# Editing a minibinder against a Bacillaceae RPN8/RPN11 protein

Target, proteasome lid subunit RPN8/RPN11 (possibly a single domain): MGLEKNKKRKWKRNEQSSNIRDAGVTHKDKVYISKKLNQLLIAECKKELPNEACGFISGHTKVCKNVWPTKNTNPSPYTFAIDIGDQDRILSELKKNNEELVGVYHSHPFGKAVPSNDDIKYAPSQHIYYFIIALGRGEADIRCYKIFNGNVREFDIEIIG

Starting minibinder, 63 residues: MARTVRYRGKTVVILPLPPGDELEDFAVPDYRPYLQVDENGRPYVVVFPKELPLEDAEEFLRQ

A model of the two together, with the target as the first chain:
Amino acid sequence: MGLEKNKKRKWKRNEQSSNIRDAGVTHKDKVYISKKLNQLLIAECKKELPNEACGFISGHTKVCKNVWPTKNTNPSPYTFAIDIGDQDRILSELKKNNEELVGVYHSHPFGKAVPSNDDIKYAPSQHIYYFIIALGRGEADIRCYKIFNGNVREFDIEIIG
Amino acid sequence: MARTVRYRGKTVVILPLPPGDELEDFAVPDYRPYLQVDENGRPYVVVFPKELPLEDAEEFLRQ
Repeated sequence: MGLEKNKKRKWKRNEQSSNIRDAGVTHKDKVYISKKLNQLLIAECKKELPNEACGFISGHTKVCKNVWPTKNTNPSPYTFAIDIGDQDRILSELKKNNEELVGVYHSHPFGKAVPSNDDIKYAPSQHIYYFIIALGRGEADIRCYKIFNGNVREFDIEIIG
Repeated sequence: MARTVRYRGKTVVILPLPPGDELEDFAVPDYRPYLQVDENGRPYVVVFPKELPLEDAEEFLRQ
């Protein structure tokens, strides 16, 4: 799966649909990340300020084990793109290491951790989690979603360790 | 409309303020957000790096 958000989008045209229906978060629908990995992810995102950071998270099913930062090939504070060759290379590494792709992440240096209309339009896979890390308000806000057929479902993140 | 502008050797970020977002959502380390209103009454945010002196930021905003 390649990320389709590799070009600057007309953000203003899609402003209205930022009103994503929150179907409710239940304790049953959790994704797990260690405190140490959570801190690493936030630190990697902060390194790219004021630009969006992006990359992959690997592990097993709902359990995050490793973070794989990737180069944002369209560096800006409000867009990102991941080279499909980098994606393919990382997926090959995961197979060699007996790990699965858990999800893809990108940061929002400015604004809330809410998927944009373009994020929804270009995130077709129902099999991976979509992580958004907002960096404002003095502390990071990490949210986790699955996006399928224009529907957004939020998952609670449980920090373990 | 989201864009960046070069000003006095620094990058200034200009962003819409989406409904439900607040100015504080744009406050990250080393950057200062300022709320502005465009000619149509719509709010937007201008973000300056803290290295840009306040006088220069204020001059930019007067444009």

The site lay in target loops, comprising Leu49, Pro50, Pro77, Tyr78, Pro109 through Lys112, Val114, and Leu135 through Gly138. All structures and changes in binding were computed rather than measured. Each round modified the best binder so far, called the template. Below, residues belong to the binder unless assigned to the target.

## Round 1: Val13 to Asp, Asp21 to Pro

Val13, in strand 2, rested against target Pro77, while loop residue Asp21 touched target Lys112 and hydrogen-bonded to its backbone. The pair was predicted to be strongly destabilizing for binding and was dropped. No reliable pose emerged. A charge beside proline or a stiffened loop could have been responsible.

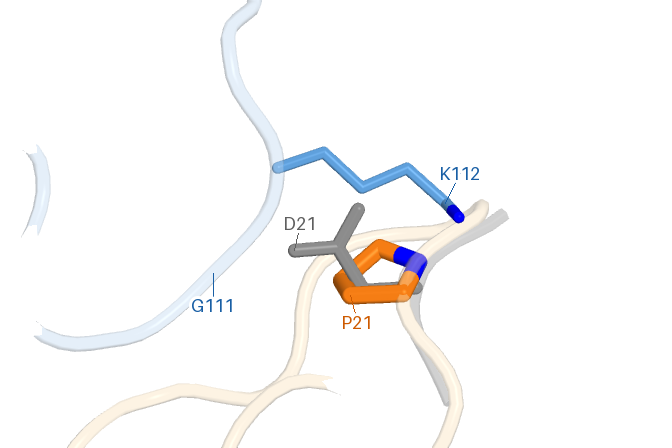
Asp21 to Pro, overlaid on the earlier pose, with the old side chain gray, the new one orange, and target Gly111 and Lys112 blue. Only one of the repeated predictions is pictured each time, with dashes for its possible hydrogen bonds; the text goes by what most predictions agree on, which may be fewer bonds.

## Round 2: Val28 to Asp, Pro29 to Lys

In the binder loop, Val28 lay against target Phe110 and Leu135, whereas Pro29 had no persistent contact. The edits were expected to weaken binding greatly and were discarded. The variant could not be placed confidently, perhaps because burying aspartate among nonpolar groups is costly, or because the loop lost proline's rigidity.

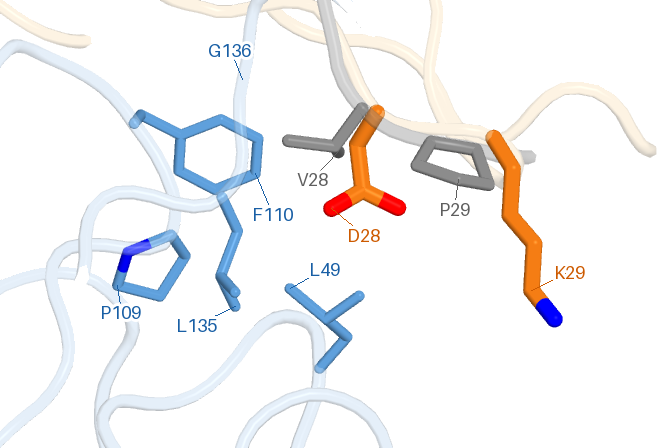
Val28 to Asp and Pro29 to Lys, overlaid on the earlier pose near target Leu49, Phe110 and Leu135.

## Round 3: Val47 to Trp

Val47, in strand 4, touched target Phe110. Predicted affinity was severely compromised, and valine stayed. The complex had no dependable geometry, suggesting that the large indole ring did not fit.

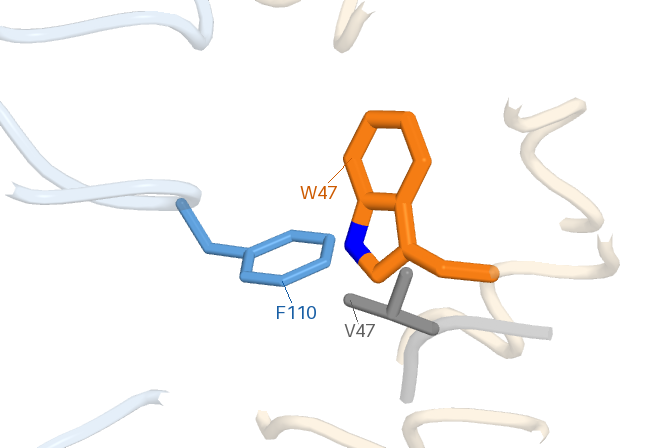
Val47 to Trp beside target Phe110.

## Round 4: Ala2 to Pro

Ala2, in the N-terminal loop, contacted target Tyr78. Modelled binding with proline held about level, and the template was unchanged. Pro2 met the same tyrosine, so either small nonpolar residue apparently sufficed.

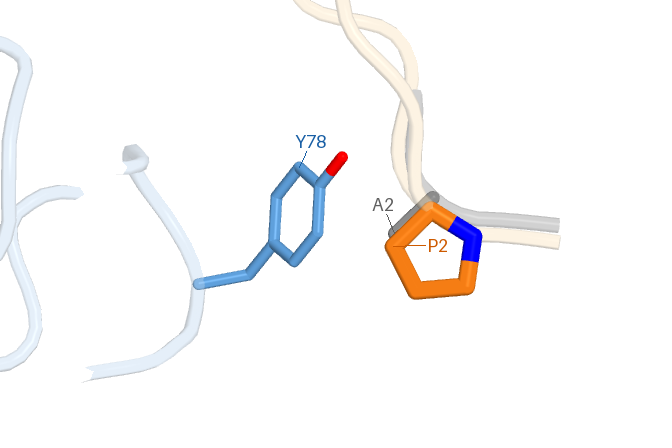
Ala2 to Pro beside target Tyr78.

## Round 5: Asp21 to Trp, Leu54 to Glu

Asp21 hydrogen-bonded to the backbone of target Lys112, while Leu54, in the helix, made no lasting contact. The pair was computed to be affinity-enhancing and entered the template. Trp21 gave up the hydrogen bond but lay against target Gly111 and Lys112, and Leu15 lost contact with target Tyr78. The broad indole may have covered the target loop better, although a contribution from Glu54 could not be excluded.

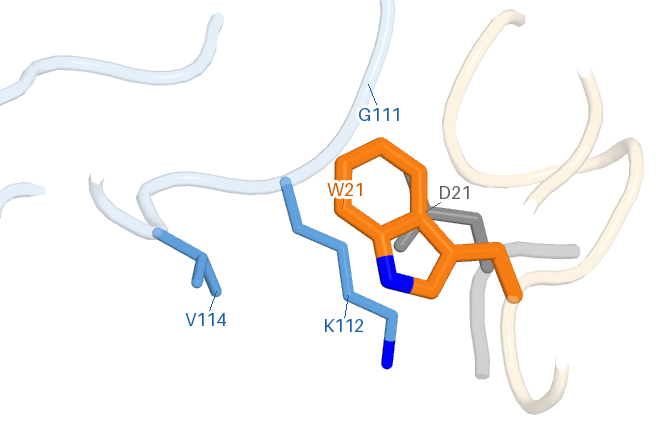
Asp21 to Trp with target Gly111, Lys112 and Val114.

## Round 6: Val37 to Glu

Val37, in strand 3, had no regular partner on the target. When glutamate was introduced, predicted binding declined, and valine was retained. Glu37 also lacked a partner, so the contacts did not explain the loss.

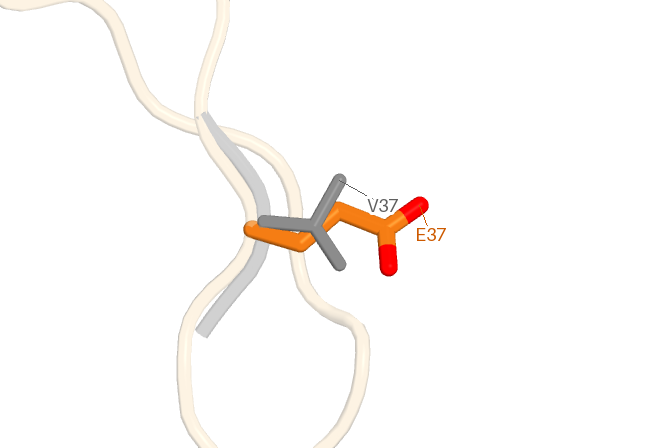
Val37 to Glu, with the old binder overlaid on the new pose and no target residue nearby.

## Round 7: Arg3 to Leu, Glu24 to Leu

Arg3, in strand 1, grazed target Tyr78. Loop residue Glu24 held target Arg137 through packing, a backbone hydrogen bond and a salt bridge. The computed verdict was strongly destabilizing for binding, and neither edit was kept. Leu3 still grazed the tyrosine and Leu24 preserved all but the salt bridge, while Val28 lost a contact with target Leu49. Removing the charge pair plausibly contributed, but its effect was not isolated.

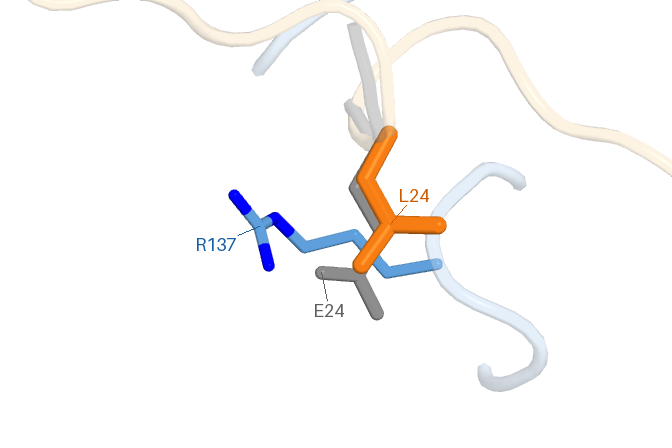
Glu24 to Leu beside target Arg137.

## Round 8: Glu24 to Asp, Asp25 to Arg

Both loop acids formed salt bridges with target Arg137, and Asp25 also touched target Lys112 and paired backbones with target Gly111. The edits were predicted to weaken binding sharply and were rejected. No trustworthy pose was obtained. Arg25 may have been repelled by this basic patch, and the shorter Asp24 may have reached it poorly.

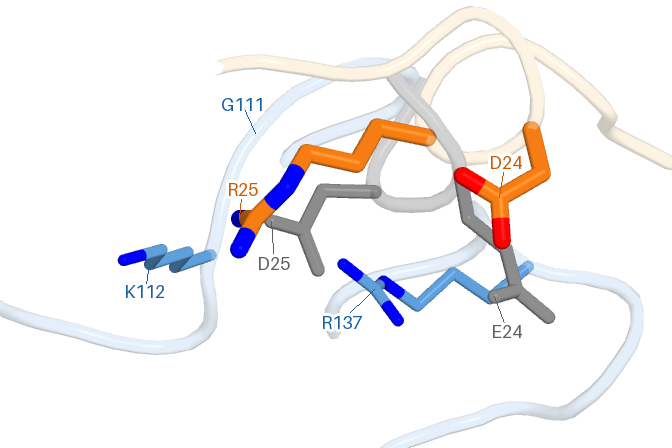
Glu24 to Asp and Asp25 to Arg with target Gly111, Lys112 and Arg137.

## Round 9: Thr11 to Glu

Thr11, in strand 2, made no sustained target contact. Expected affinity was essentially unaltered, and the template stood. Glu11 likewise found no partner, which probably explained the tolerance. Elsewhere, Trp21 gained contact with target Val114, and Val13 lost one with target Phe110.

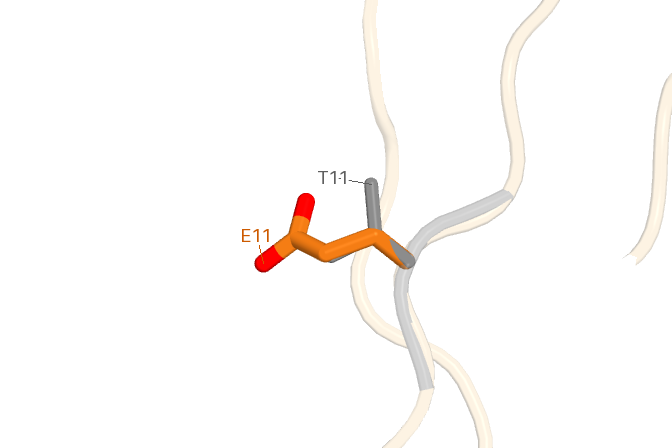
Thr11 to Glu, with the old binder overlaid on the new pose and no target residue nearby.

## Round 10: Val28 to Asn

In this template, Val28 nestled among target Leu49, Phe110 and Leu135. Modelled binding with asparagine worsened greatly, so valine remained. Asn28 kept both leucine contacts and hydrogen-bonded to the backbone of target Pro109, but lost the phenylalanine. As round 2 had hinted, this patch appeared to favor a nonpolar side chain, even over an added hydrogen bond.

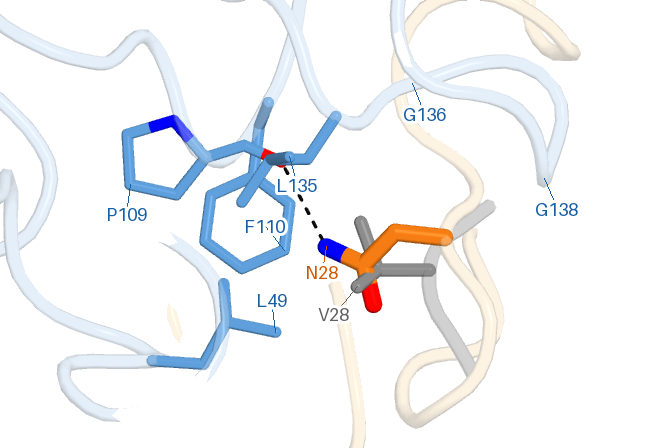
Val28 to Asn among target Leu49, Pro109, Phe110 and Leu135.

## Round 11: Phe26 to Tyr

Loop residue Phe26 leaned on target Phe110 and Gly111. The edit was predicted to be affinity-enhancing and was carried forward. Tyr26 kept both contacts, while Val13 parted from target Phe110 and Val28 from target Leu135. Tyrosine adds a hydroxyl while preserving the aromatic ring, but no new contact accounted for the gain.

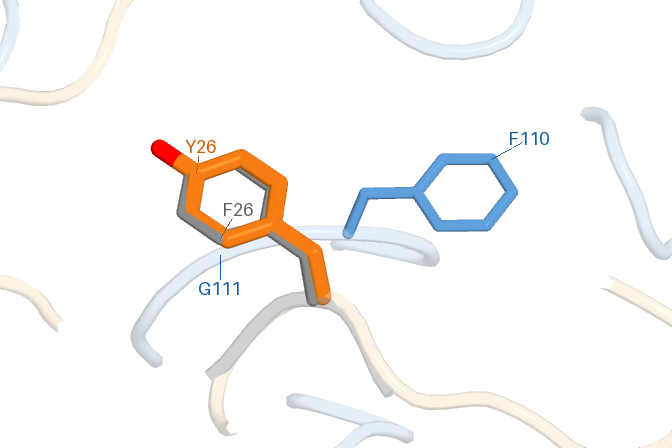
Phe26 to Tyr with target Phe110 and Gly111.

## Round 12: Gly20 to Glu, Trp21 to Asp

In the loop, Gly20 brushed target Lys112, and Trp21 covered target Gly111 and Lys112. With both edits in the template, computed binding declined, and they were set aside. Glu20 only brushed the lysine, and Asp21 touched it but not the glycine. Val13 regained target Phe110, while Thr4 lost target Tyr78. Together with round 5, this suggested that aromatic coverage mattered more here than negative charge.

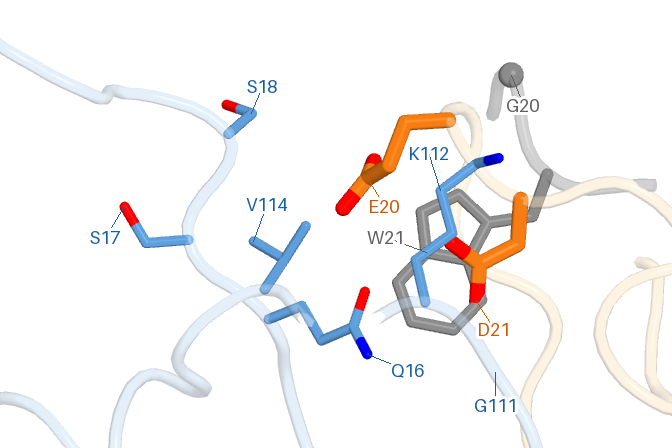
Gly20 to Glu and Trp21 to Asp near target Gly111, Lys112 and Val114.

## Round 13: Glu24 to Lys, Ala27 to Met

Both loop residues made backbone hydrogen bonds with target Arg137, which Glu24 now touched without a salt bridge. Predicted affinity was compromised, and the pair was dropped. Lys24 and Met27 preserved those contacts, but Glu22 lost its salt bridge to the arginine. The added positive charge may have disturbed that pairing, though methionine could also have contributed.

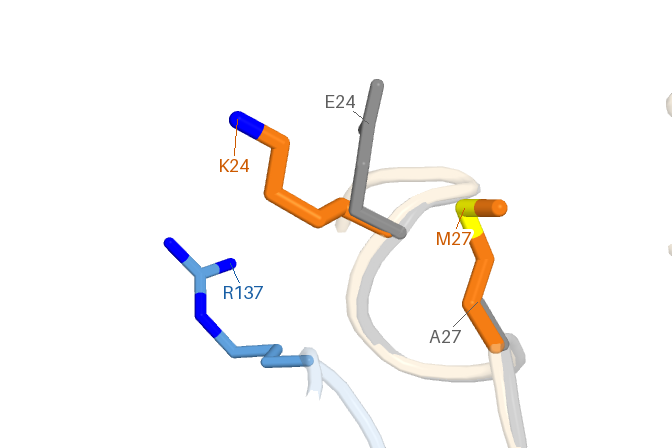
Glu24 to Lys and Ala27 to Met beside target Arg137.

## Round 14: Ala2 to Pro, Ala27 to Asn

Ala2 touched target Tyr78, and Ala27 paired backbones with target Arg137. The modelled verdict was stabilizing for binding, and both edits joined the template. Their contacts were unchanged, leaving the gain unexplained. Proline's neutrality in round 4 pointed tentatively to Asn27, but that test had used an earlier template.

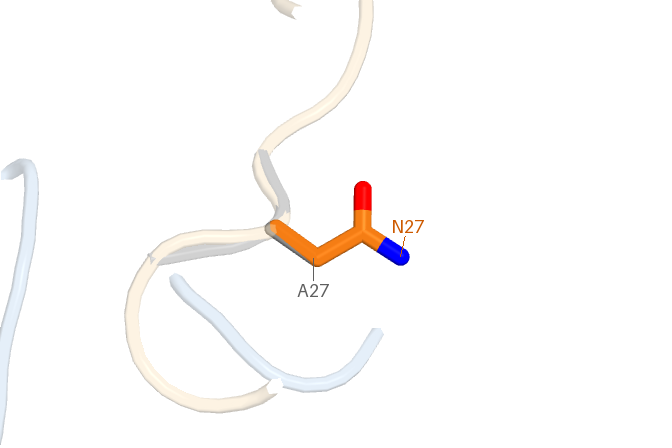
Ala27 to Asn, with no target residue close enough to be drawn.

## Round 15: Thr11 to Glu, Val37 to Glu

Neither strand residue consistently engaged the target. The pair was expected to leave binding roughly unchanged and was not adopted. Neither glutamate found a partner, but target Tyr78 gained a backbone hydrogen bond with Thr4 and a contact with Val13. These might have offset the penalty seen for Glu37 in round 6.

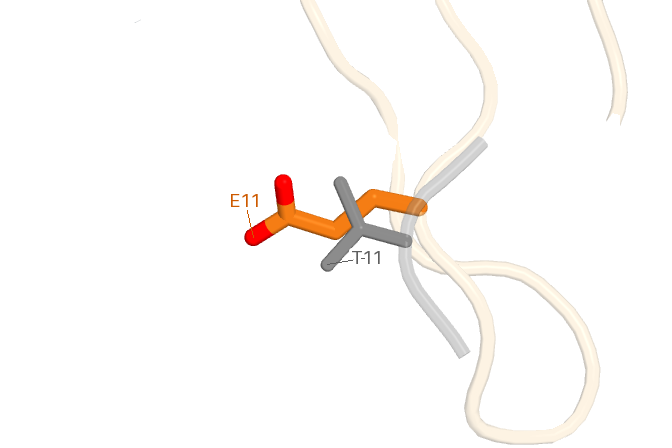
Thr11 to Glu, with no target residue nearby.

## Round 16: Asn27 to Leu, Tyr31 to Gln

Asn27 paired backbones with target Arg137, and Tyr31, in strand 3, rested on target Pro50 and Phe110. Predicted binding with these edits worsened drastically, and both were discarded. The pose was unresolved. Glutamine probably replaced the aromatic packing poorly, although Leu27 may have shared the blame.

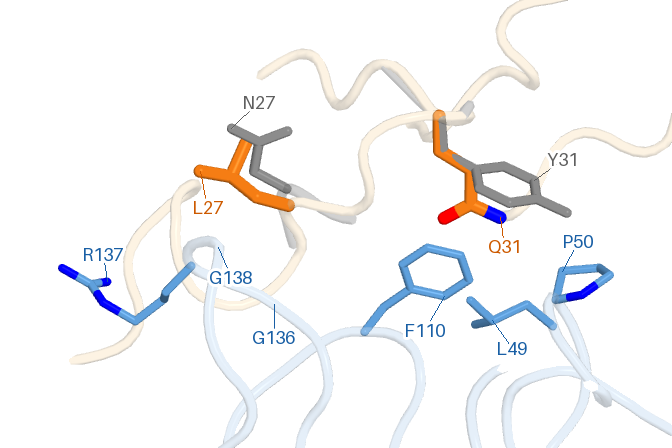
Asn27 to Leu and Tyr31 to Gln, overlaid on the earlier pose near target Pro50, Phe110 and Arg137.

## Round 17: Pro16 to Arg, Tyr26 to Phe

Pro16, in strand 2, lacked a stable contact, while Tyr26 met target Phe110 and Gly111. The pair was computed to be strongly affinity-reducing and was rejected. No convincing placement resulted. Reversing round 11 probably cost something, but Phe26 had supported a defined pose before, suggesting additional harm from losing proline's rigidity or adding positive charge.

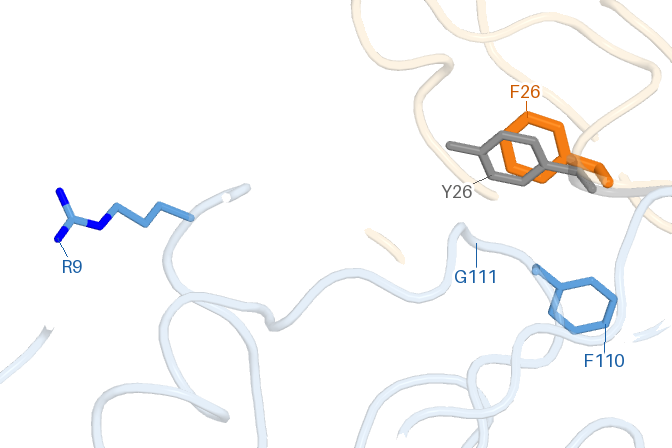
Tyr26 to Phe with target Arg9, Phe110 and Gly111.

## Round 18: Arg8 to Lys

Arg8 occupied a loop without lasting target contact. When lysine was introduced, modelled binding held about steady, and the template was retained. Lys8 also had no partner, and preserving the charge presumably disturbed little.

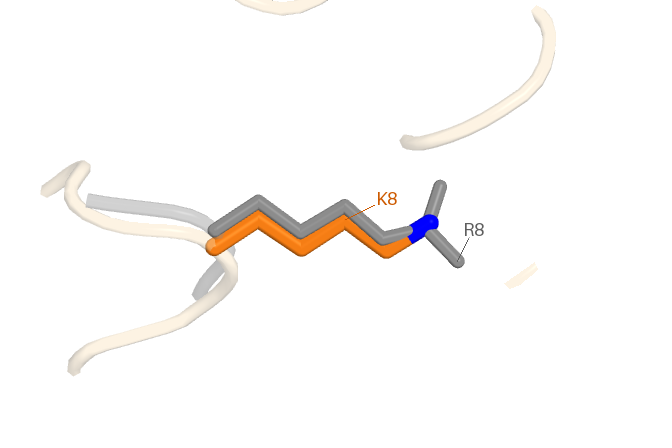
Arg8 to Lys, with no target residue nearby.

## The final design and the target's preferences

The best design, from round 14, combined Ala2 to Pro, Asp21 to Trp, Phe26 to Tyr, Ala27 to Asn and Leu54 to Glu. It had a confidently modelled interface and was predicted to bind far better than the start.

Final sequence: MPRTVRYRGKTVVILPLPPGWELEDYNVPDYRPYLQVDENGRPYVVVFPKELPEEDAEEFLRQ

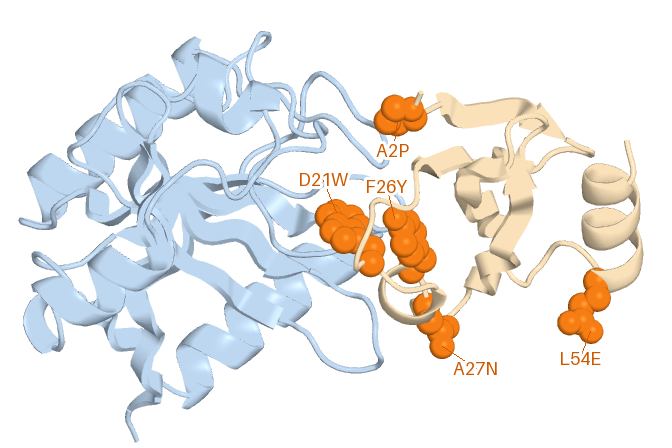
The final complex, with the target pale blue, the binder pale orange, and side chains differing from the start as orange spheres.

The predictions favored a nonpolar surface around target Phe110, formed by Leu15, Tyr26, Val28, Tyr31 and Val47, with compact side chains at 28 and 47 and tyrosines at 26 and 31. Pro2, Thr4 and Val13 covered target Pro77 and Tyr78, and designs with a large aromatic at 21, over target Gly111 and Lys112, fared better than those with aspartate. Acids at 22, 24 and 25 suited the basic patch around target Arg137, while the backbones at 24, 25 and 27 supplied hydrogen bonds, with asparagine tentatively preferred at 27.

The predictions disfavored a polar residue at 28 and tryptophan at 47. Less certainly, because the edits came in pairs, they also argued against charge at 13, replacing Pro16 or Tyr31, and removing or reversing the negative charge at 24 and 25.